# Substitutions in a nanobody against a bacterial Trm112 family protein

Target sequence: MALQPWFAQLLVCPESKKPLIYFRDENFLFCPDSKLKYRIEDDIPVLLVDEAERLSDERVAELLAAAREQGLVS

Starting nanobody (VHH): EVQLQESGGGLVQAGGSLRLSCAASGSISDFDVVGWYRQAPGKQREVVAVIFSGGLTPYVDSVKGRFTISRDNAKNTVYLQMNSLKPEDTAVYYCNVKPKARGRPREWGKGTLVTVSS

Predicted starting complex, target first:
Amino acid sequence: MALQPWFAQLLVCPESKKPLIYFRDENFLFCPDSKLKYRIEDDIPVLLVDEAERLSDERVAELLAAAREQGLVS
Amino acid sequence: EVQLQESGGGLVQAGGSLRLSCAASGSISDFDVVGWYRQAPGKQREVVAVIFSGGLTPYVDSVKGRFTISRDNAKNTVYLQMNSLKPEDTAVYYCNVKPKARGRPREWGKGTLVTVSS
Repeated sequence: MALQPWFAQLLVCPESKKPLIYFRDENFLFCPDSKLKYRIEDDIPVLLVDEAERLSDERVAELLAAAREQGLVS
Repeated sequence: EVQLQESGGGLVQAGGSLRLSCAASGSISDFDVVGWYRQAPGKQREVVAVIFSGGLTPYVDSVKGRFTISRDNAKNTVYLQMNSLKPEDTAVYYCNVKPKARGRPREWGKGTLVTVSS
């Protein structure tokens, strides 16, 4: 299931220490600064850098654009 | 497999304190996340506080500064110290752990009732 919005907004990237962007429909967490995607298993974020997906600069740009369209960032 | 047993719940006056304990059978060192959730009557279960393995320890805003989550790995126990309790803290409190192994589901305790009266 999806994370509650208030809980999602408290999450930070363990590498960059900056807030994570939560994509609710796709159910994952994204850090643009570290270029990492964190999965969610059984409604619990997996906040481990070693298990995160490293993203290309192109994918980061795509996710940032999607976040702006969805109102998740300014 | 892990069994979770909560204790420390009960009836307390507003402004009082309680300490909840969650004893795990088996090895708690195998968990990525440990935490406390609560469910008030007629409401959805909500996270109260969790400890991620990387050290991040988020609290819901309504308990920040009043509740403290901690863990003792040697005793396989998770604690929730609840100070300055308010009637709105009345709920069943559940201990929860998430195994490190991928695909393994979360484990929940049976819950312990906390009732805060005026």

The target site combines helical W6, F7 and L10 with loop residues, including hydrophobic L11, V12 and I44 through L48, and charged R39, E41 and D42. The nanobody's CDR2 and nearby framework face the hydrophobic part, and CDR3 faces the charged part. Numbering is sequential along each chain, with no antibody scheme.

All structures and binding effects here are computed, not measured. Each variant is compared with its parent, the best design so far.

## V50->I

V50->I is predicted to leave the nanobody binding more tightly. Both side chains at this CDR2 position rest against target F7, and the extra carbon of isoleucine may fill that space better. Binder S53 and K100 also gain contact with target L48. This variant becomes the parent.

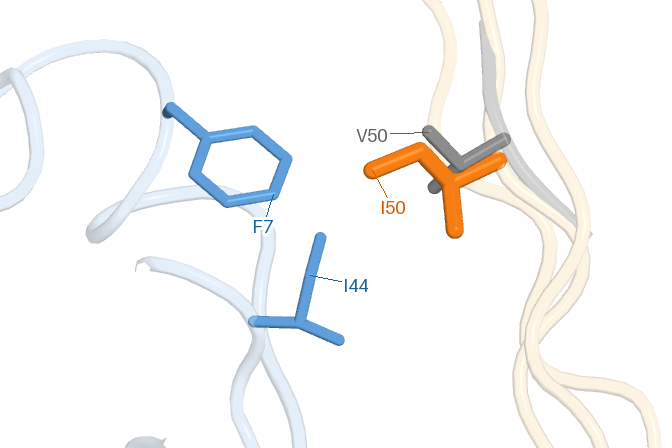
V50->I near target F7 and I44, with the old side chain gray, the new one orange and target residues blue. In every panel, a dashed line is a polar contact in that particular model; the text goes by what most predictions agree on, which may be fewer bonds.

## K100->R

Introduce K100->R and predicted binding improves. In CDR3, lysine lies against target L48, whereas arginine only grazes it. Binder D32 picks up contact with L48 as S53 loses it. These shifts do not clearly explain the gain, but R100 is kept.

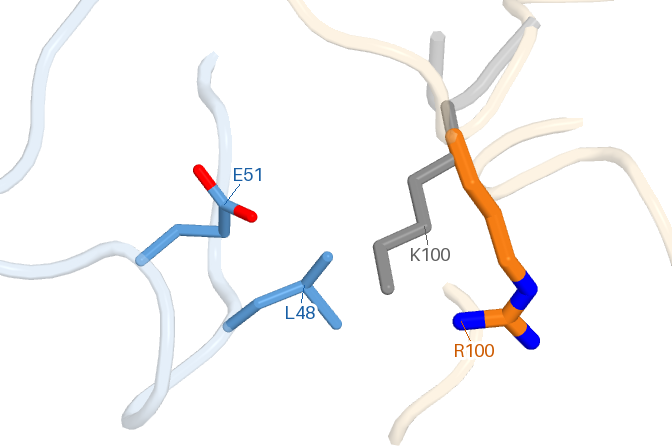
K100->R near target L48 and E51.

## L56->N

Relative to the parent, the L56->N variant is predicted to bind better. Leucine in CDR2 touches target L11 and V12. Asparagine retains both, reaches target L47 and hydrogen bonds to the V12 backbone. A polar amide plausibly suits this hydrophobic stretch because the main chain offers it a partner. N56 carries forward.

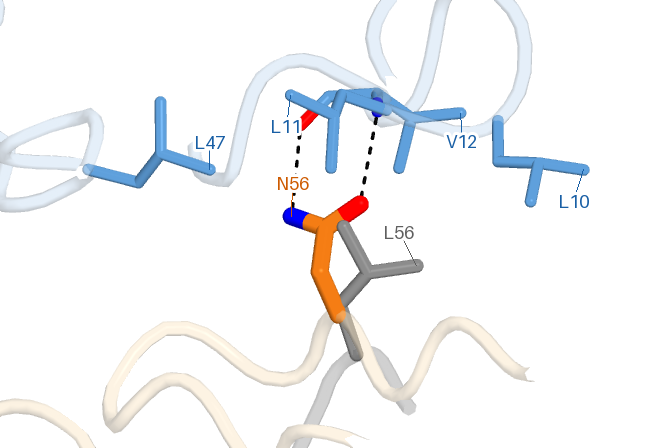
L56->N near target L10, L11, V12 and L47.

## G54->T and Y59->H

Together, G54->T and Y59->H sharply lower predicted affinity. In the parent's CDR2, G54 skims target P14, K17 and L47, while Y59 brushes W6 and L10. The variant cannot be placed reliably on the target, and neither substitution can be singled out. The parent stays.

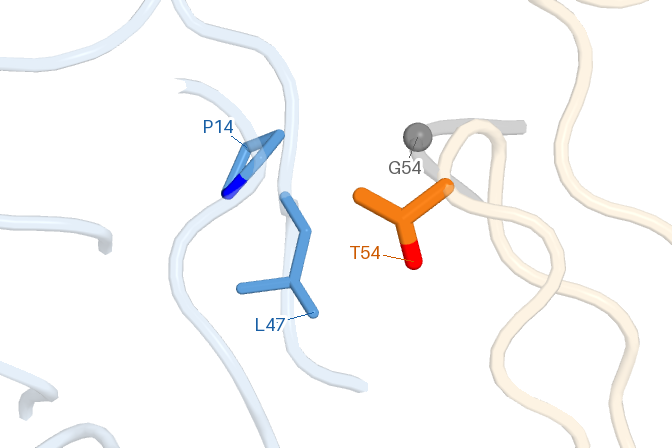
G54->T near target P14 and L47.

## G54->R and P58->V

For G54->R with P58->V, the prediction is much weaker binding. Arginine adds bulk and charge near target K17, and valine removes the CDR2 proline ring that sits against target F7 and L10. Either could be harmful, but the binding geometry is too uncertain to tell. Both are dropped.

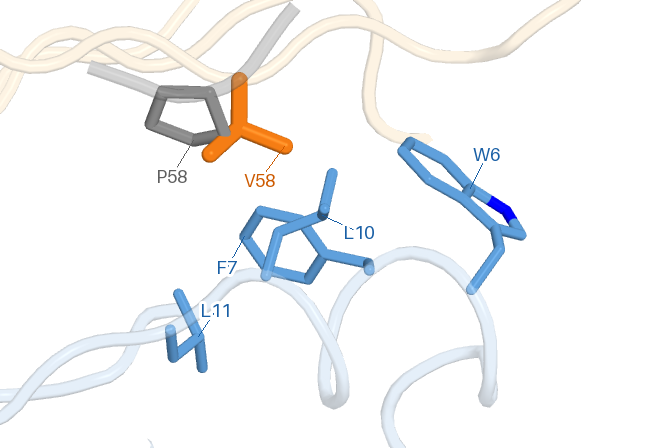
P58->V near target W6, F7, L10 and L11.

## V33->L

Should V33->L be made, recognition of the target is expected to deteriorate greatly. V33 in CDR1 meets target I44, and no dependable arrangement emerges with leucine. It is just as hydrophobic but longer and differently branched, which suggests that shape matters here. Valine stays.

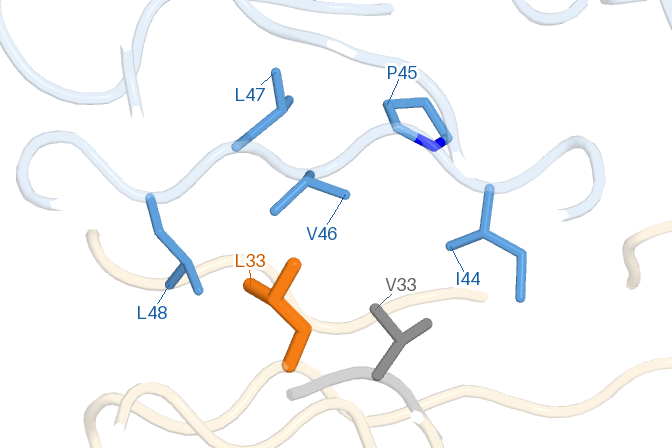
V33->L near target I44, V46 and L47.

## R102->L and R106->K

R102->L with R106->K is expected to leave the nanobody binding far less tightly. In CDR3, R102 lies against target R39 despite their like charges. R106 touches target D42 and I44 and hydrogen bonds to D42. Leucine removes one charge, and lysine keeps the other with fewer hydrogen bond donors. The resulting complex is too uncertain to separate their effects, and neither is kept.

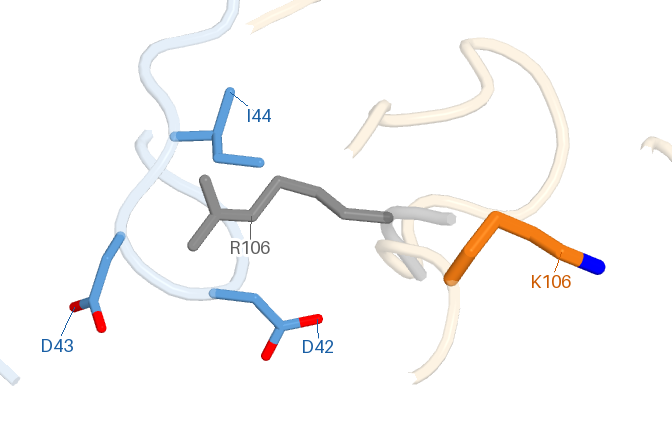
R106->K near target D42, D43 and I44.

## R102->Y

Introduce R102->Y alone and predicted binding declines steeply. Tyrosine removes the like-charge pairing with target R39 and could in principle stack against it, yet no convincing complex forms in the model. Arginine may be useful because acidic target E41 is also nearby. It remains in place.

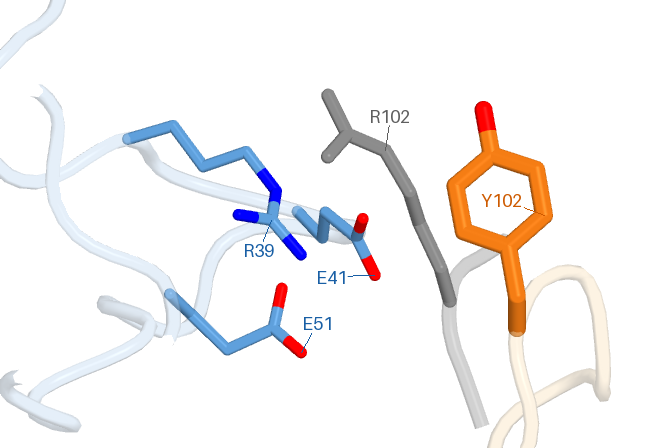
R102->Y laid onto the parent's pose, near target R39, E41 and E51.

## F52->W

Relative to the parent, the F52->W variant is predicted to bind far worse. F52 in CDR2 nestles among target F7, L11, I44, P45 and L47. With tryptophan the nanobody's position becomes uncertain, perhaps because the larger ring system overfills this hydrophobic hollow. Phenylalanine stays.

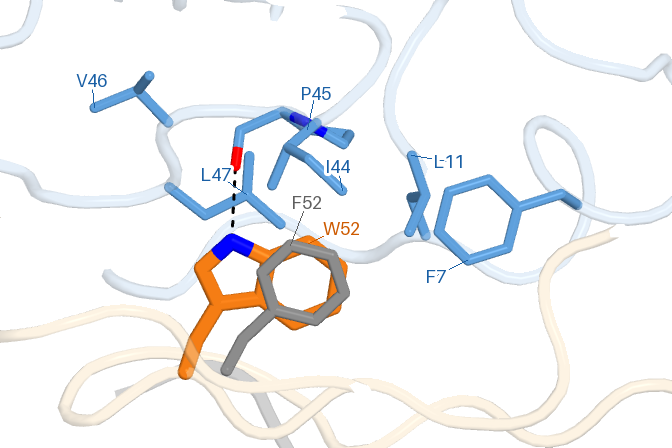
F52->W near target F7, L11, I44, P45 and L47.

## N56->E and K98->L

Combining N56->E and K98->L greatly reduces predicted affinity. Unlike asparagine, charged glutamate cannot donate a side-chain hydrogen bond to the target V12 backbone. Leucine in CDR3 cannot reproduce the K98 salt bridge to target E41. Either loss might explain why no trustworthy structure results, and the pair is discarded.

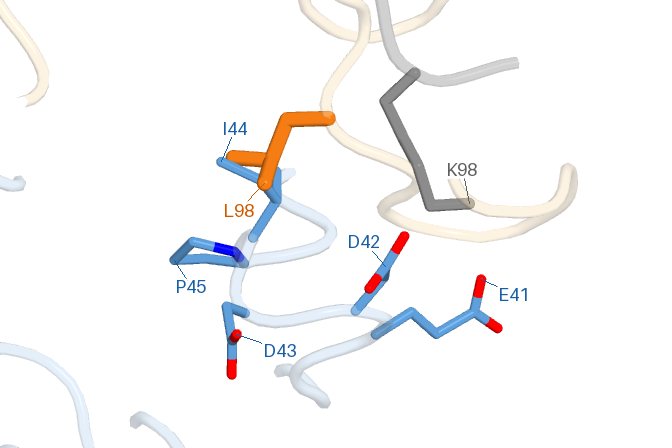
K98->L laid onto the parent's pose, near target E41, D42 and I44.

## P58->V

For P58->V alone, the call is much weaker predicted binding, again with no reliable placement. This substitution therefore does harm even without G54->R. Proline probably contributes both a fit against target F7 and L10 and a constrained backbone that valine cannot supply. P58 is retained.

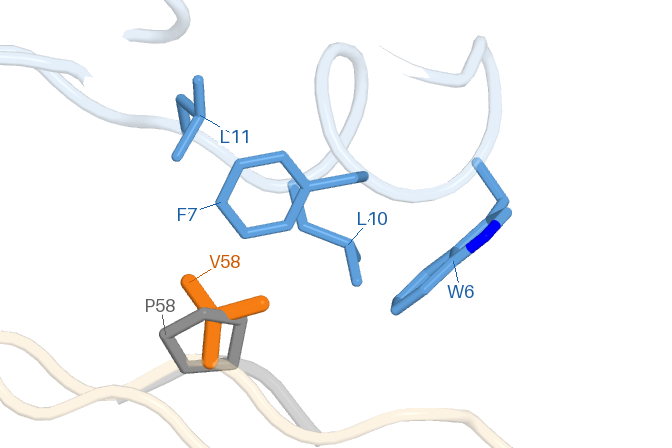
P58->V near target W6, F7, L10 and L11.

## G54->V

Should G54->V be made, predicted recognition deteriorates markedly. Valine makes fuller contact with target P14 than glycine does, but its neighbors rearrange. Binder N56 loses target L11 and L47 while gaining a hydrogen bond to the L10 backbone, and binder D32 leaves target L48.

New contacts from binder K98 to target I44 and a salt bridge from binder R100 to target E51 do not compensate. Together with the threonine and arginine variants, this suggests that the loop needs glycine's small size or flexibility. G54 stays.

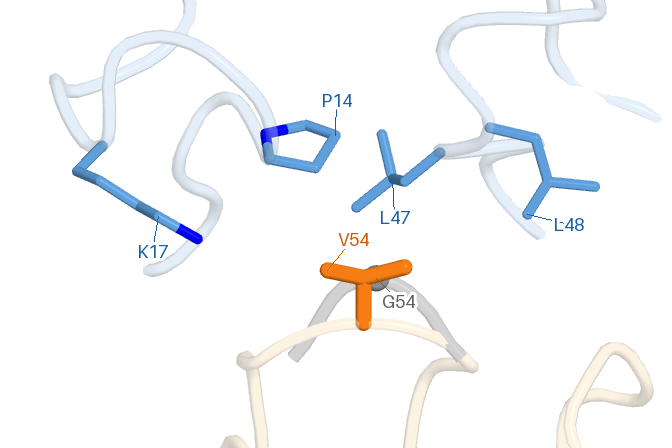
G54->V near target P14, K17, L47 and L48.

## R102->E

R102->E is predicted to leave the nanobody binding much less tightly. Charge reversal looks complementary to target R39, but it also puts an acid near target E41, and the modelled complex is unreliable. Leucine, tyrosine and glutamate all remove the positive charge, so that charge may matter more than any repulsion from R39. R102 stays.

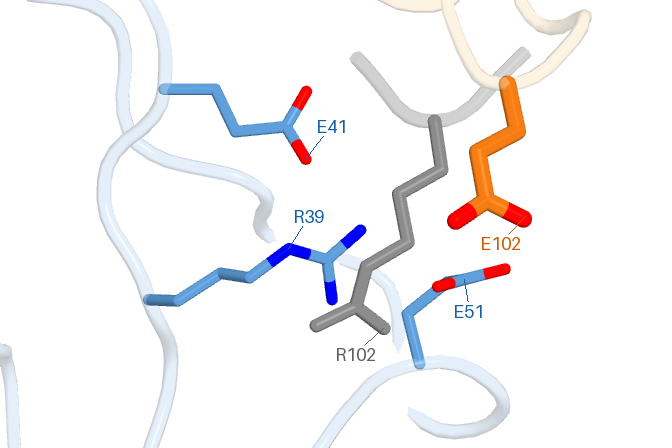
R102->E laid onto the parent's pose, near target R39, E41 and E51.

## F52->W and P58->N

Introduce F52->W with P58->N and predicted binding falls heavily. Both original residues touch target F7. One becomes bulkier and the other polar, and no credible binding geometry emerges. F52->W is already damaging alone, so this says little about asparagine. The parent is unchanged.

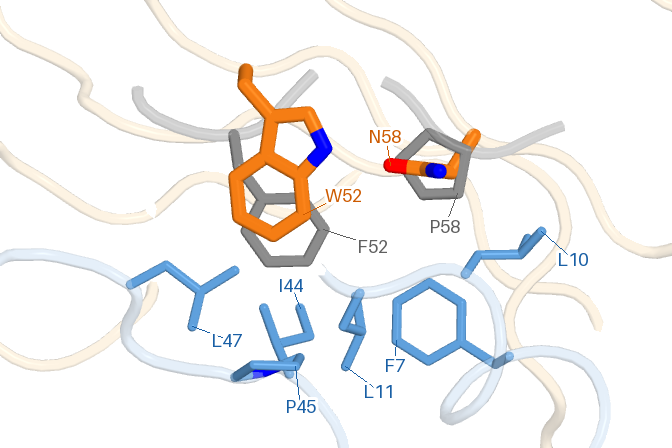
F52->W and P58->N near target F7, L10, L11, I44, P45 and L47.

## D32->I

Relative to the parent, the D32->I variant is expected to bind much worse. Aspartate in CDR1 touches target L48, while isoleucine also reaches I44 and V46. Binder K98 gains target I44 and a salt bridge to D42, and binder R100 pairs with target D50, although binder N56 loses target L47. These mostly added contacts do not explain the decline. D32 stays.

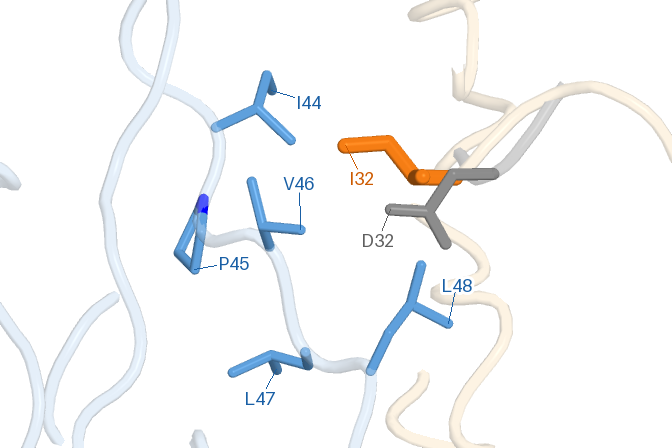
D32->I near target I44, V46 and L48.

## S53->A and K98->R

Together, S53->A and K98->R raise predicted affinity. At CDR2 position 53, alanine only brushes target L48, as serine does. At position 98, the salt bridge to target E41 gives way to hydrogen bonds with the backbone of target E41, I44 and P45, plus contact with I44. Binder F52 loses target L11.

Arginine's broad guanidinium group is well suited to engaging several backbone carbonyls, a plausible source of the gain, though neither substitution is tested alone. Both enter the new parent.

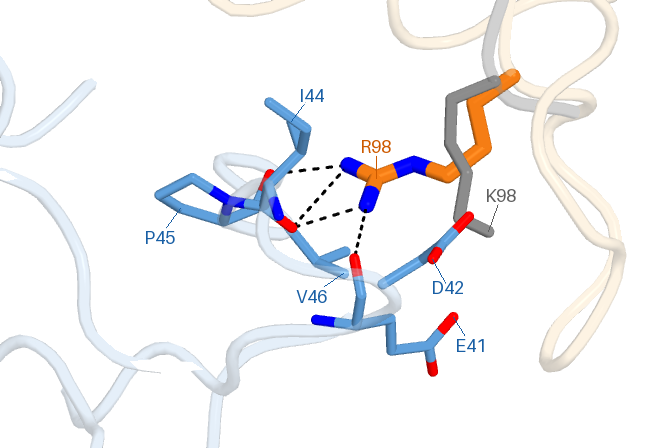
K98->R near target E41, I44 and P45.

## A53->P

For A53->P, the prediction is weaker binding. Proline presses against target L47 and L48, where alanine only skims L48. Binder F52 regains target L11, binder G54 forms a backbone hydrogen bond to target K17, and binder N56 trades target L47 for a hydrogen bond to the L10 backbone. The contacts give no clear cause, although proline may constrain CDR2 unfavorably. Alanine stays.

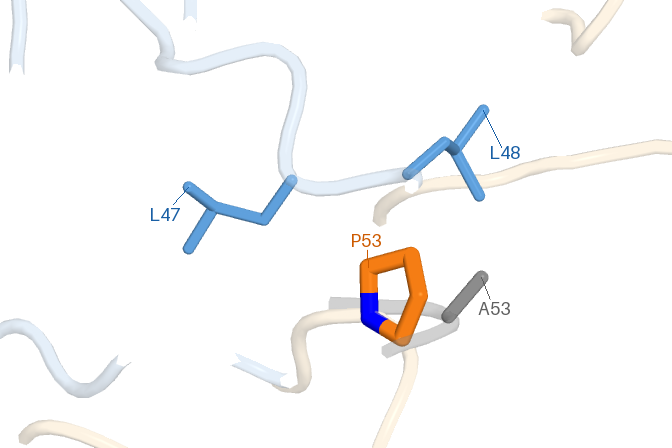
A53->P near target L47 and L48.

## D32->K

Should D32->K be made, recognition is expected to deteriorate severely. A long, positive side chain replaces the short acid beside target L48, and the nanobody can no longer be positioned with confidence. Since neutral isoleucine also fares badly, aspartate's own charge or shape may matter. It is retained.

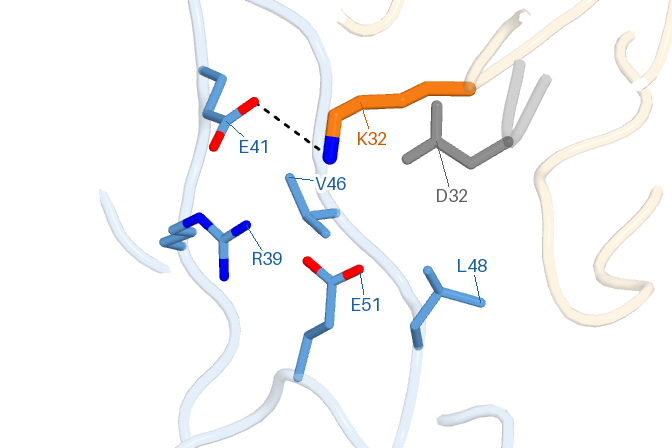
D32->K near target R39, E41, V46, L48 and E51.

## D32->I with A53 and R98 in place

On this parent, D32->I leaves predicted binding far weaker. Isoleucine adds target V46 to the L48 contact, binder R100 pairs with target D50, and binder F52 trades target I44 for L11. Binder R98 gains a salt bridge to target E41 but loses its hydrogen bonds to the I44 and P45 backbone. That loss may contribute, though it cannot explain the same substitution's effect with K98. The parent stands.

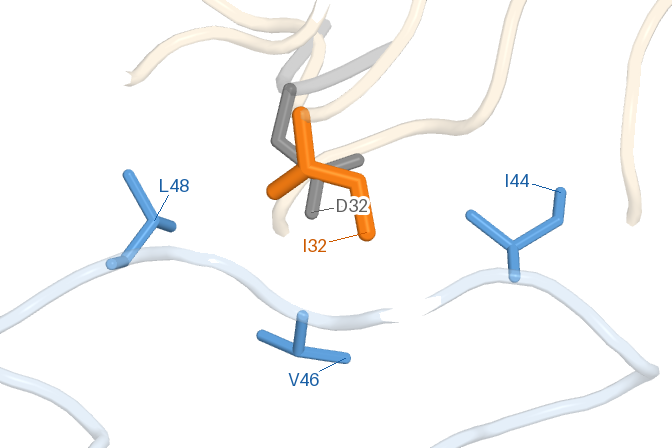
D32->I near target I44, V46 and L48.

## The resulting nanobody

The best design carries V50->I, S53->A, L56->N, K98->R and K100->R. It is predicted to bind far better than the starting nanobody, with moderate confidence in the modelled interface.

Final sequence: EVQLQESGGGLVQAGGSLRLSCAASGSISDFDVVGWYRQAPGKQREVVAIIFAGGNTPYVDSVKGRFTISRDNAKNTVYLQMNSLKPEDTAVYYCNVRPRARGRPREWGKGTLVTVSS

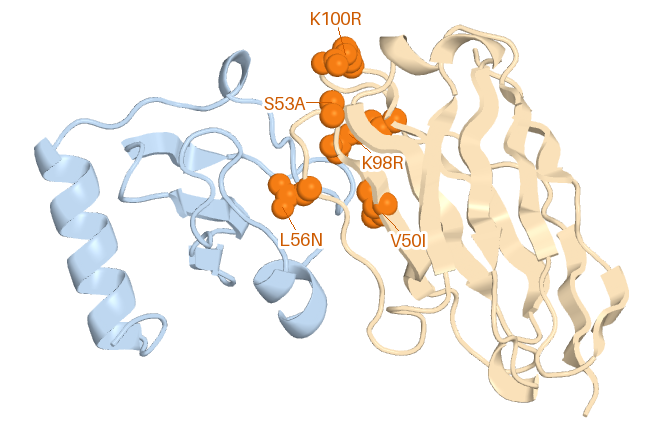
The final complex, with the target pale blue, the nanobody pale orange and side chains that differ from the start shown as orange spheres.

## What this target wants from a binder

On the hydrophobic face, the predictions favor closely sized side chains. Binder I50, F52 and P58 gather around target F7, with F52 extending to I44, P45 and L47. Binder V33 meets target I44, and the framework's V47 and V60, which are never varied, cover target W6.

They also favor hydrogen bond donors facing the target's backbone: binder N56 at V12, and R98 at E41, I44 and P45, although R98 arrives together with A53. The charged patch appears to suit arginine. In the final model, binder R102 forms a salt bridge with target E41 and R106 with D42, while binder G103 hydrogen bonds to E41 through its backbone. R100 is preferred to lysine for reasons the contacts leave open.

The predictions argue against enlarging binder V33, F52 or G54, replacing D32, P58 or R102, and putting proline at position 53. Extra contacts or salt bridges alone are a poor guide here, since several variants gain them and still lose predicted affinity.